# Side chains at a nanobody interface with endonuclease III

The target is endonuclease III from the TACK group, possibly a single domain of it.

Target sequence: MSLPGIGPKTADILLLFCAGKPVLPVDTHVNRVSKRLGLVSLDDKDYDSIRMKLEGLYAPEDYFAVHMLFIALGRKYCKALKPLCNLCPLNGLCPSAKF

Starting nanobody, numbered sequentially: QVQLQESGGGLVQAGGSLRLSCAASERDAFFTSMGWFRQGPGKEREFAAAIIFISGSTYYADSVKGRFTISRDNDKNTVYLQMNSLKPDDTAVYYCAASRSLILKYYYREERYDYWGQGTQVTVSS

The two are predicted to dock like this:
């Protein structure tokens, strides 16, 4: 249950950084990147469902590194409008890669 | 296809140390994790150690925790298994394995690894 005035994504980020709880927050970059990598269904629009699916793919000790990786990929390569797949370090395993 | 090649096996006295190496035939091959499995005489093959490339996290079977260390070199496709305080029960064929999957939670399961070496024998005598 989220706190008043705080959405579930914001609450999860606070739990990760402030309380040390092992969660994998889903922002717009994580959402886009994980879907393009085929880890989450494109049809899944529910924040908690997406987060729980991703958390099921990694050990809790890896959640922070995965979160930061997907954000970095989304900012630098896997952009919403014009993804730079030719420069993306994961292009060799990405089912959505276009050259 | 990418091939993995183990080296460093051999005969060692109980209490001794040995370092195994595993290298991929293609340096550009992209892996997300690598690990070591072992099969002792008359036993099923079992997980020993794994390293997750994106995080650097390492994982160990309880039977080797504190005695074995998995590490990765700068070329990113060579891993080592430093084995200290060896016991006769550590006698096994040691197999290197590698994965290209982004589903990394099940690092201890053989079916998560797509590439396997042929194995190197480690024999620990009393």
């Amino acid at each position: 249950m989220s706190l008043p005035g705080i959405g579930p994504k914001t609450a999860d980020i606070l739990l990760l950084f402030c309380a040390g709880k092992p969660v994998l927050p889903v922002d717009t970059h994580v959402n886009r990147v994980s879907k393009r990598l085929g880890l989450v269904s494109l049809d899944d629009k529910d924040y908690d469902s997406i987060r729980m699916k991703l958390e099921g793919l990694y050990a809790p000790e890896d959640y922070f590194a995965v979160h930061m990786l997907f954000i970095a990929l989304g900012r630098k390569y896997c952009k919403a409008l014009k993804p730079l797949c030719n420069l993306c370090p994961l292009n060799g395993l990405c089912p959505s890669a276009k050259f | 296809q990418v091939q993995l090649q183990e080296s460093g096996g051999g005969l060692v006295q109980a209490g001794g140390s040995l370092r195994l190496s595993c290298a991929a035939s293609e340096r550009d091959a992209f892996f997300t994790s690598m690990g070591w499995f072992r099969q002792g005489p008359g036993k099923e093959r079992e997980f020993a150690a794994a390293i997750i490339f994106i995080s650097g996290s390492t994982y160990y079977a309880d039977s080797v925790k504190g005695r074995f260390t998995i590490s990765r070199d700068n070329d990113k496709n060579t891993v080592y298994l430093q084995m200290n305080s060896l016991k006769p029960d550590d006698t096994a064929v040691y197999y290197c394995a590698a994965s290209r999957s982004l589903i990394l939670k099940y690092y201890y399961r053989e079916e998560r690894y797509d590439y396997w070496g042929q194995g190197t024998q480690v024999t620990v005598s009393s």

All structures and outcomes here are computed predictions, and none has been tested by experiment.

## Round 1

Q: In the binder's CDR2, Ile52 grazes target Asp62 and Tyr59 hydrogen-bonds to it. What happens with threonine in place of Ile52 and serine in place of Tyr59?

A: Predicted binding is weaker, so the starting design remains the baseline. Thr52 still grazes Asp62 and Ser59 makes no lasting contact, although binder Ile54 gains packing against target Ala65. Serine is probably too short to keep the tyrosine's hydrogen bond, but either substitution could contribute.

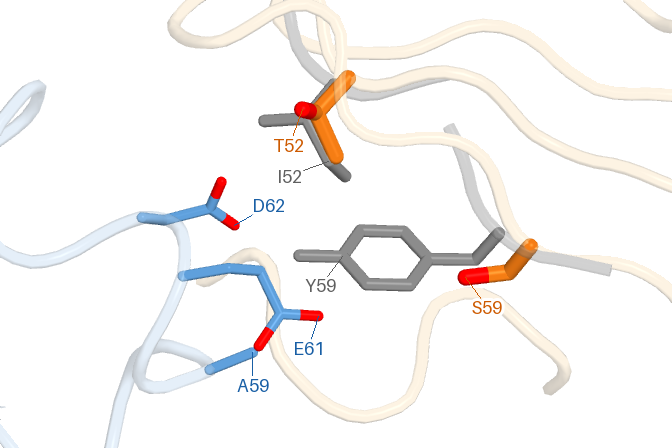
Threonine in place of Ile52 and serine in place of Tyr59 near target Ala59, Glu61 and Asp62, with old side chains gray, new ones orange and target residues blue. Here and below, any dashes link polar atoms that lie close in one sampled model; the discussion ignores those that don't recur across predictions.

## Round 2

Q: Arg100 in CDR3 only brushes target Leu93. How does tyrosine in place of Arg100 fare?

A: The variant is a poorer predicted binder and is set aside. Tyr100 does pack against Leu93, so the contacts do not explain the result.

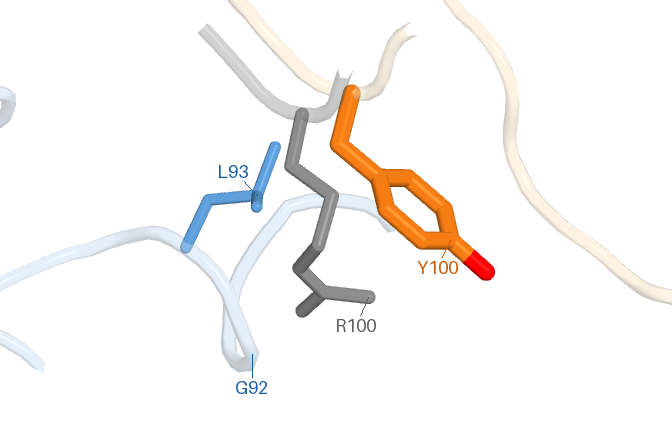
Tyrosine in place of Arg100, beside target Gly92 and Leu93.

## Round 3

Q: Binder Ser57 hydrogen-bonds to target Asp62. Leu102 in CDR3 lies against target Leu37, Leu39 and Leu93, and its backbone hydrogen-bonds to target Tyr58. What follows from leucine in place of Ser57 and phenylalanine in place of Leu102?

A: The modelled interface deteriorates sharply, and the baseline stands. The binder can no longer be placed reliably. Leucine lacks serine's hydroxyl, and phenylalanine may fit poorly among the target's leucines, but the two effects cannot be separated.

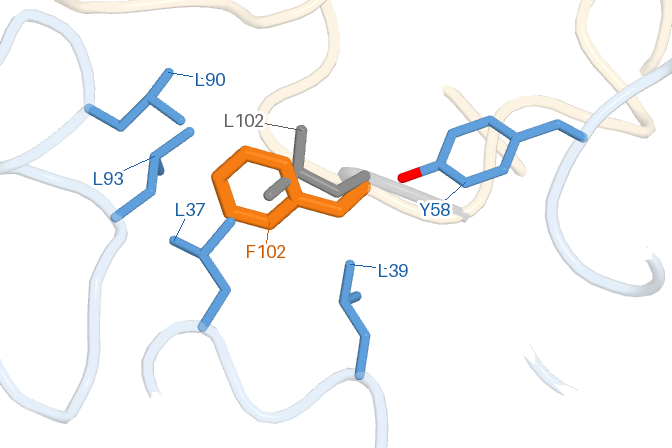
Phenylalanine in place of Leu102, with target Leu37, Leu39, Tyr58, Leu90 and Leu93.

## Round 4

Q: Phe30 in CDR1 rests against target Leu90 and Leu93. What does asparagine in place of Phe30 do?

A: The modelled interface improves, and Asn30 joins the baseline. It keeps the contact with Leu93 but not Leu90. A smaller polar side chain may sit more comfortably here, though the contacts alone do not account for the gain.

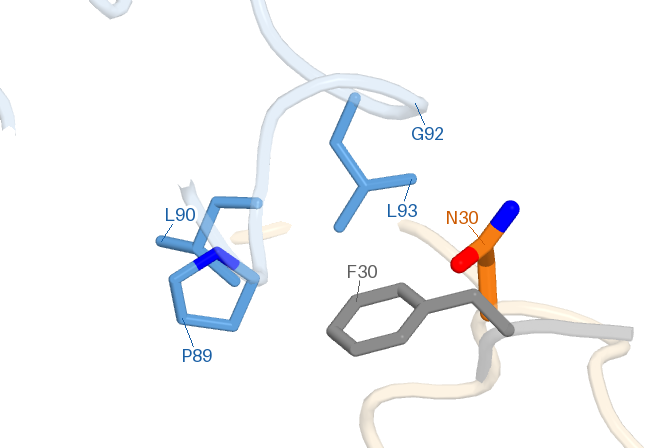
Asparagine in place of Phe30, near target Pro89, Leu90, Gly92 and Leu93.

## Round 5

Q: Ser55 in CDR2 sits against target Asp62 and hydrogen-bonds to it. What is the effect of methionine in place of Ser55?

A: The substitution is predicted to destabilize the complex and is dropped. Met55 touches target Asp62, Ala65 and Val66 but loses the hydrogen bond. The wider packing apparently cannot make up for a hydroxyl paired with the carboxylate.

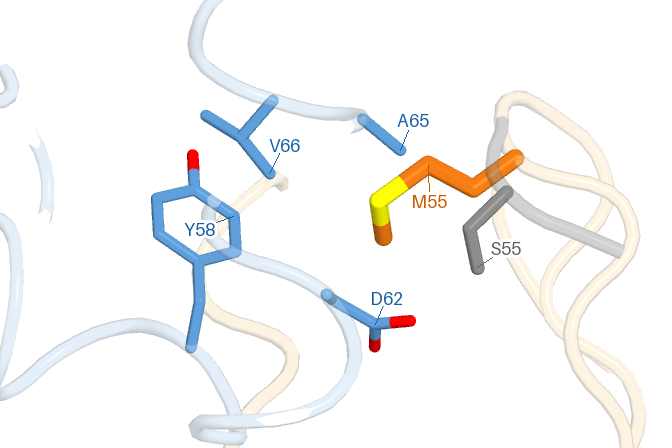
Methionine in place of Ser55, with target Tyr58, Asp62, Ala65 and Val66.

## Round 6

Q: Binder Ser57 hydrogen-bonds to target Asp62, while Leu104 in CDR3 packs against target Tyr58 and bonds backbone to backbone with target Leu57. What about threonine in place of Ser57 and isoleucine in place of Leu104?

A: Predicted binding is much weaker, and neither is kept. No dependable bound arrangement emerges. Both new side chains branch next to the backbone, which might disturb the hydrogen-bond geometry at either site.

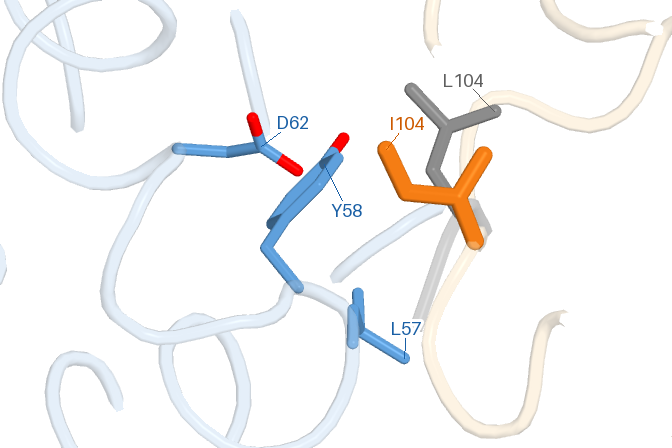
Isoleucine in place of Leu104, near target Leu57, Tyr58 and Asp62.

## Round 7

Q: In CDR2, Ile54 contacts target Leu69, while Tyr59 rests on target Ala59 and hydrogen-bonds to target Asp62. How does the design respond to leucine in place of Ile54 and glycine in place of Tyr59?

A: It is a poorer predicted binder, leaving the baseline unchanged. Leu54 still reaches Leu69, but Gly59 has no stable contact. Losing the tyrosine's ring and hydroxyl is a plausible cause, as in round 1, though neither round isolates it.

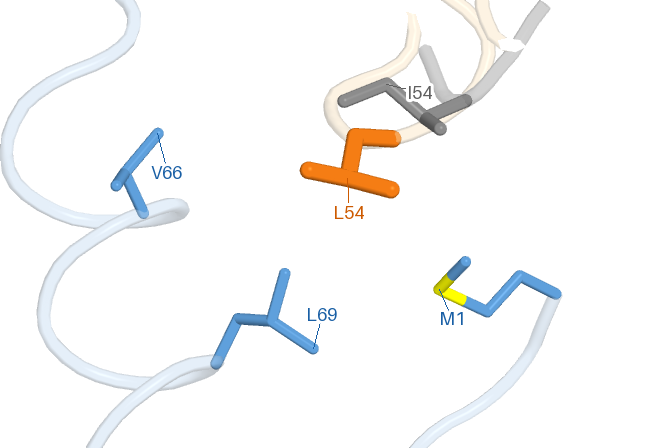
Leucine in place of Ile54, with target Met1, Val66 and Leu69.

## Round 8

Q: Binder Ile54 touches target Leu69. Lys105 in CDR3 lies along target Leu57 and Tyr58, bonding backbone to backbone with Leu57. What comes of valine in place of Ile54 and arginine in place of Lys105?

A: The pair is predicted to stabilize the complex, and both enter the baseline. Val54 packs against target Ala65 as well as Leu69. Arg105 keeps the lysine's contacts and adds a hydrogen bond to the backbone of Tyr58. The compact valine, the hydrogen-bonding guanidinium group or both may be responsible.

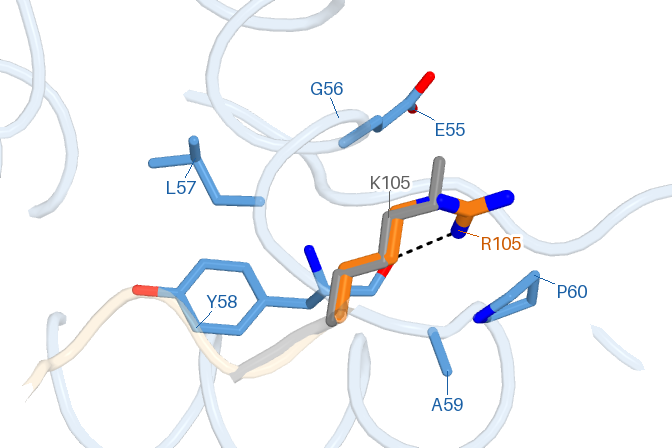
Arginine in place of Lys105, beside the target stretch from Glu55 to Pro60.

## Round 9

Q: Binder Val54 meets target Ala65 and Leu69, and Ile103 in CDR3 leans on target Leu57. What results from leucine in place of Val54 and glutamate in place of Ile103?

A: This is a far poorer predicted binder, and the baseline holds. Its position on the target becomes uncertain. Leu54 still allowed a defined complex in round 7, so a charge against nonpolar Leu57 is the likelier problem, although glutamate is not tried alone.

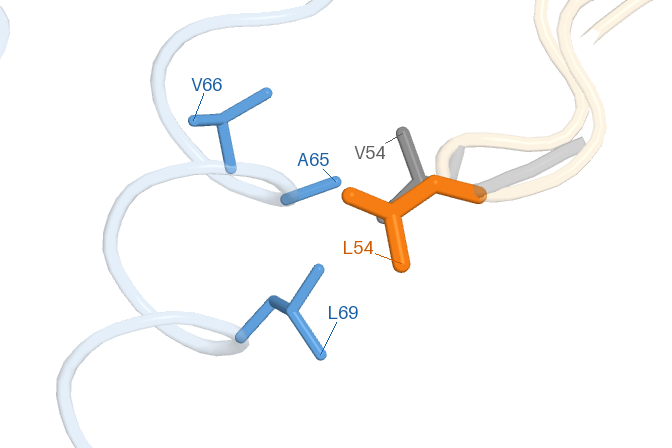
Leucine in place of Val54, overlaid on the earlier design's pose near target Ala65, Val66 and Leu69.

## Round 10

Q: Thr32 in CDR1 skims target Leu93, and binder Val54 contacts target Ala65 and Leu69. What happens with phenylalanine in place of Thr32 and isoleucine in place of Val54?

A: The modelled interface deteriorates, so both are discarded. Phe32 packs against target Leu90 and Leu93, and Ile54 against target Val66 and Leu69. However, binder Asn30 and Arg100 lose Leu93, and binder Leu102 loses target Leu39. The ring may displace its neighbours, though the return to isoleucine could also matter.

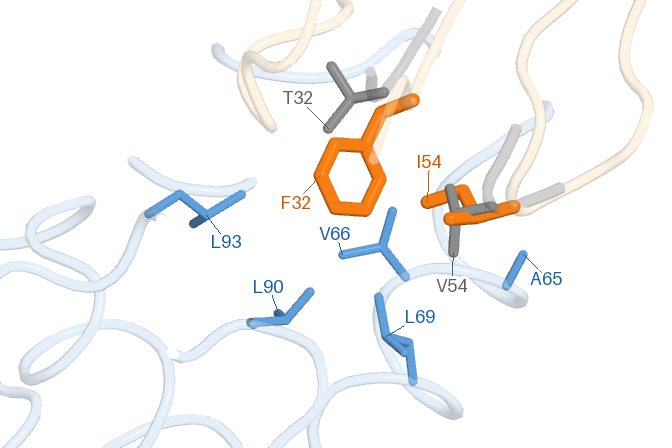
Phenylalanine in place of Thr32 and isoleucine in place of Val54, with target Ala65, Val66, Leu69, Leu90 and Leu93.

## Round 11

Q: In CDR3, Tyr106 just reaches target Gly56, and Arg112 has no consistent target contact. How do tryptophan in place of Tyr106 and glutamate in place of Arg112 fare?

A: Predicted binding is stronger, and this becomes the baseline. Neither new residue holds a contact with the target. Binder Leu102 also loses target Leu39, and binder Arg105 loses its hydrogen bond to the backbone of target Tyr58. The contacts leave this gain unexplained.

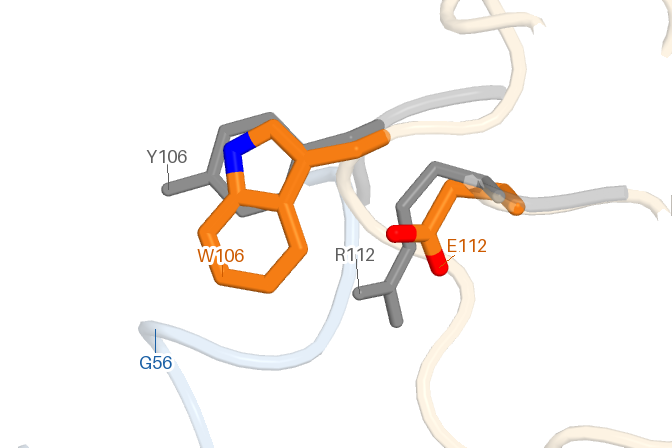
Tryptophan in place of Tyr106 and glutamate in place of Arg112, with target Gly56.

## Round 12

Q: Binder Ile52 now packs against target Asp62. What does glutamine in place of Ile52 do?

A: It is predicted to destabilize the complex greatly and is not kept. No trustworthy placement of the binder remains. A flexible polar side chain may fail to support CDR2 around Asp62 as the branched, nonpolar isoleucine does.

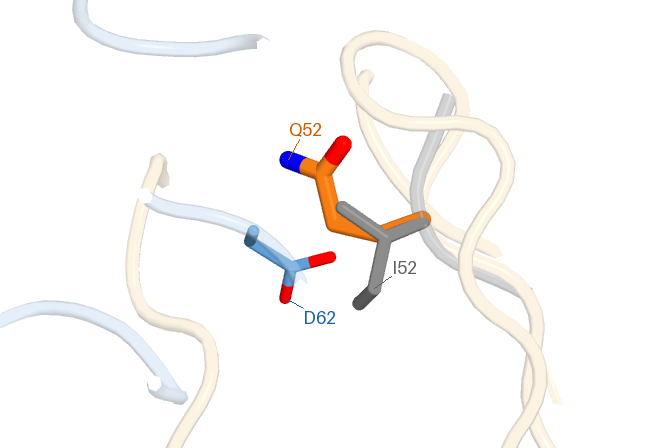
Glutamine in place of Ile52, overlaid on the earlier design's pose beside target Asp62.

## Round 13

Q: Binder Leu102 touches target Leu37 and Leu93, and its backbone hydrogen-bonds to target Tyr58. What follows from arginine in place of Leu102?

A: Predicted binding is far weaker, so Leu102 stays. The binder has no well-defined position on the target. Arginine is long and charged, and probably cannot settle against this nonpolar patch.

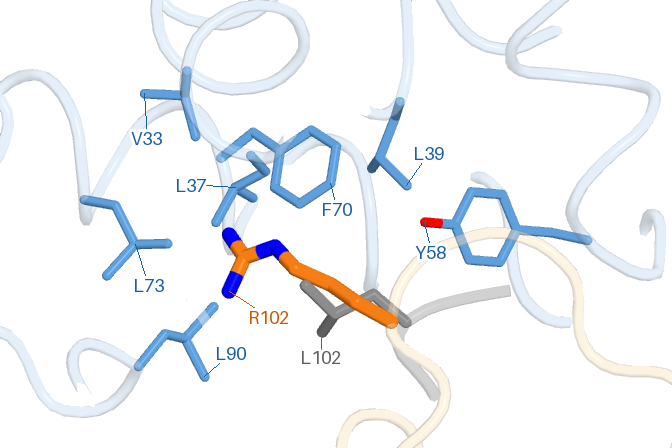
Arginine in place of Leu102, overlaid on the earlier design's pose among target residues including Leu37, Leu39, Tyr58 and Leu90.

## Round 14

Q: Binder Ser55 and Ser57 both hydrogen-bond to target Asp62, and Ser55 also packs against it. What about arginine in place of Ser55 and lysine in place of Ser57?

A: The modelled interface deteriorates severely, and the baseline keeps its serines. No reliable complex is found. Although positive charges can attract aspartate, these long side chains probably cannot reproduce the close fit of the short hydroxyl-bearing ones.

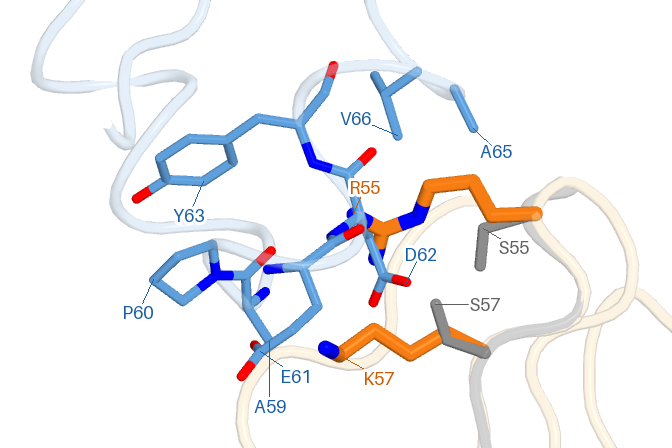
Arginine in place of Ser55 and lysine in place of Ser57, overlaid on the earlier design's pose around target Glu61, Asp62 and their neighbours.

## Round 15

Q: Binder Leu102 contacts target Leu37, Leu93 and, through its backbone, Tyr58. Binder Arg105 lies along target Leu57 and Tyr58, pairing backbones with Leu57. What comes of lysine in place of each?

A: The variant is a much poorer predicted binder and is rejected. Its bound position cannot be established. Earlier baselines accommodated Lys105, so suspicion falls on a charge at 102, in line with round 13, though this pair does not prove it.

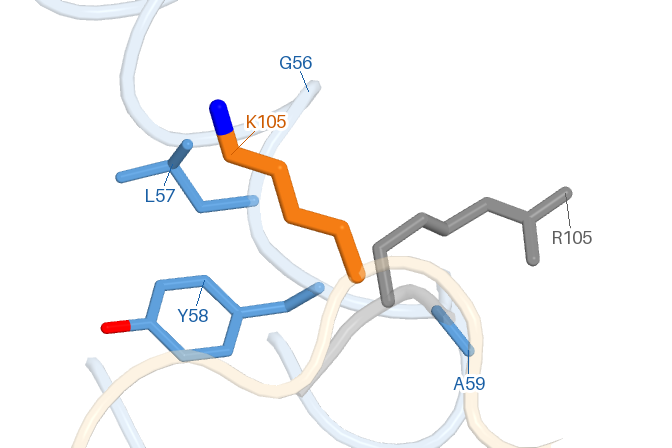
Lysine in place of Arg105, overlaid on the earlier design's pose near target Gly56, Leu57, Tyr58 and Ala59.

## Round 16

Q: Binder Ile52 rests against target Asp62. What is the effect of leucine in place of Ile52?

A: Predicted binding is weaker, and Ile52 is retained. Leu52 only grazes Asp62, binder Val54 loses target Ala65, and binder Tyr59 loses target Ala59. Moving the side chain's branch point seems to shift the surrounding CDR2 residues.

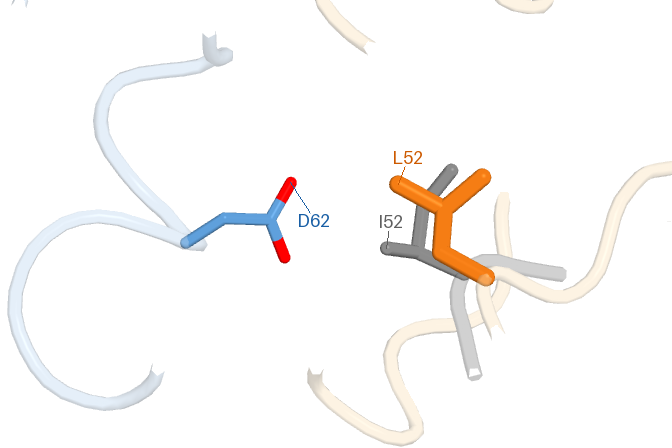
Leucine in place of Ile52, beside target Asp62.

## The resulting design and the target's preferences

The best design is the baseline from round 11, a far better predicted binder than the start, with a confidently modelled interface. It carries Asn30, Val54, Arg105, Trp106 and Glu112.

Final sequence: QVQLQESGGGLVQAGGSLRLSCAASERDANFTSMGWFRQGPGKEREFAAAIIFVSGSTYYADSVKGRFTISRDNDKNTVYLQMNSLKPDDTAVYYCAASRSLILRWYYREEEYDYWGQGTQVTVSS

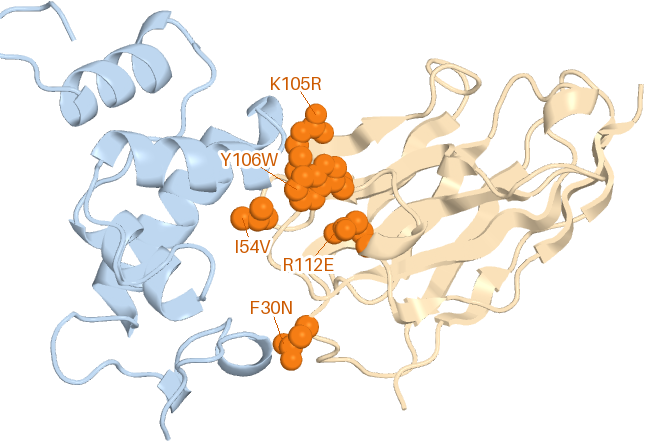
The whole final complex, with the target pale blue, the binder pale orange and side chains that differ from the start as orange spheres.

In CDR2, the predictions favor hydroxyl groups around target Asp62, supplied by short serines at 55 and 57 and a longer-reaching tyrosine at 59. Isoleucine at 52 is preferred to leucine and especially to glutamine. Valine at 54 covers target Ala65 and Leu69, though its benefit is seen only together with Arg105.

In CDR3, they favor aliphatic side chains: Leu102 against target Leu37 and Leu93, Ile103 against target Leu57, and Leu104 against target Tyr58. The backbones of binder Leu104 and Arg105 hydrogen-bond to that of Leu57. Binder Asn30 and Arg100 meet target Leu93, and each is preferred to the aromatic residue compared with it. Binder Trp106 and Glu112 help as a pair, for no evident reason.

The predictions argue against positive charge at binder position 102 and long side chains at 55. Less certainly, because the substitutions came in pairs, they disfavor replacing Ser57, shortening Tyr59, or introducing Glu103, Ile104 or phenylalanine at 32 or 102. Extra packing alone does not make a better predicted binder here, particularly when it costs a hydrogen bond to target Asp62.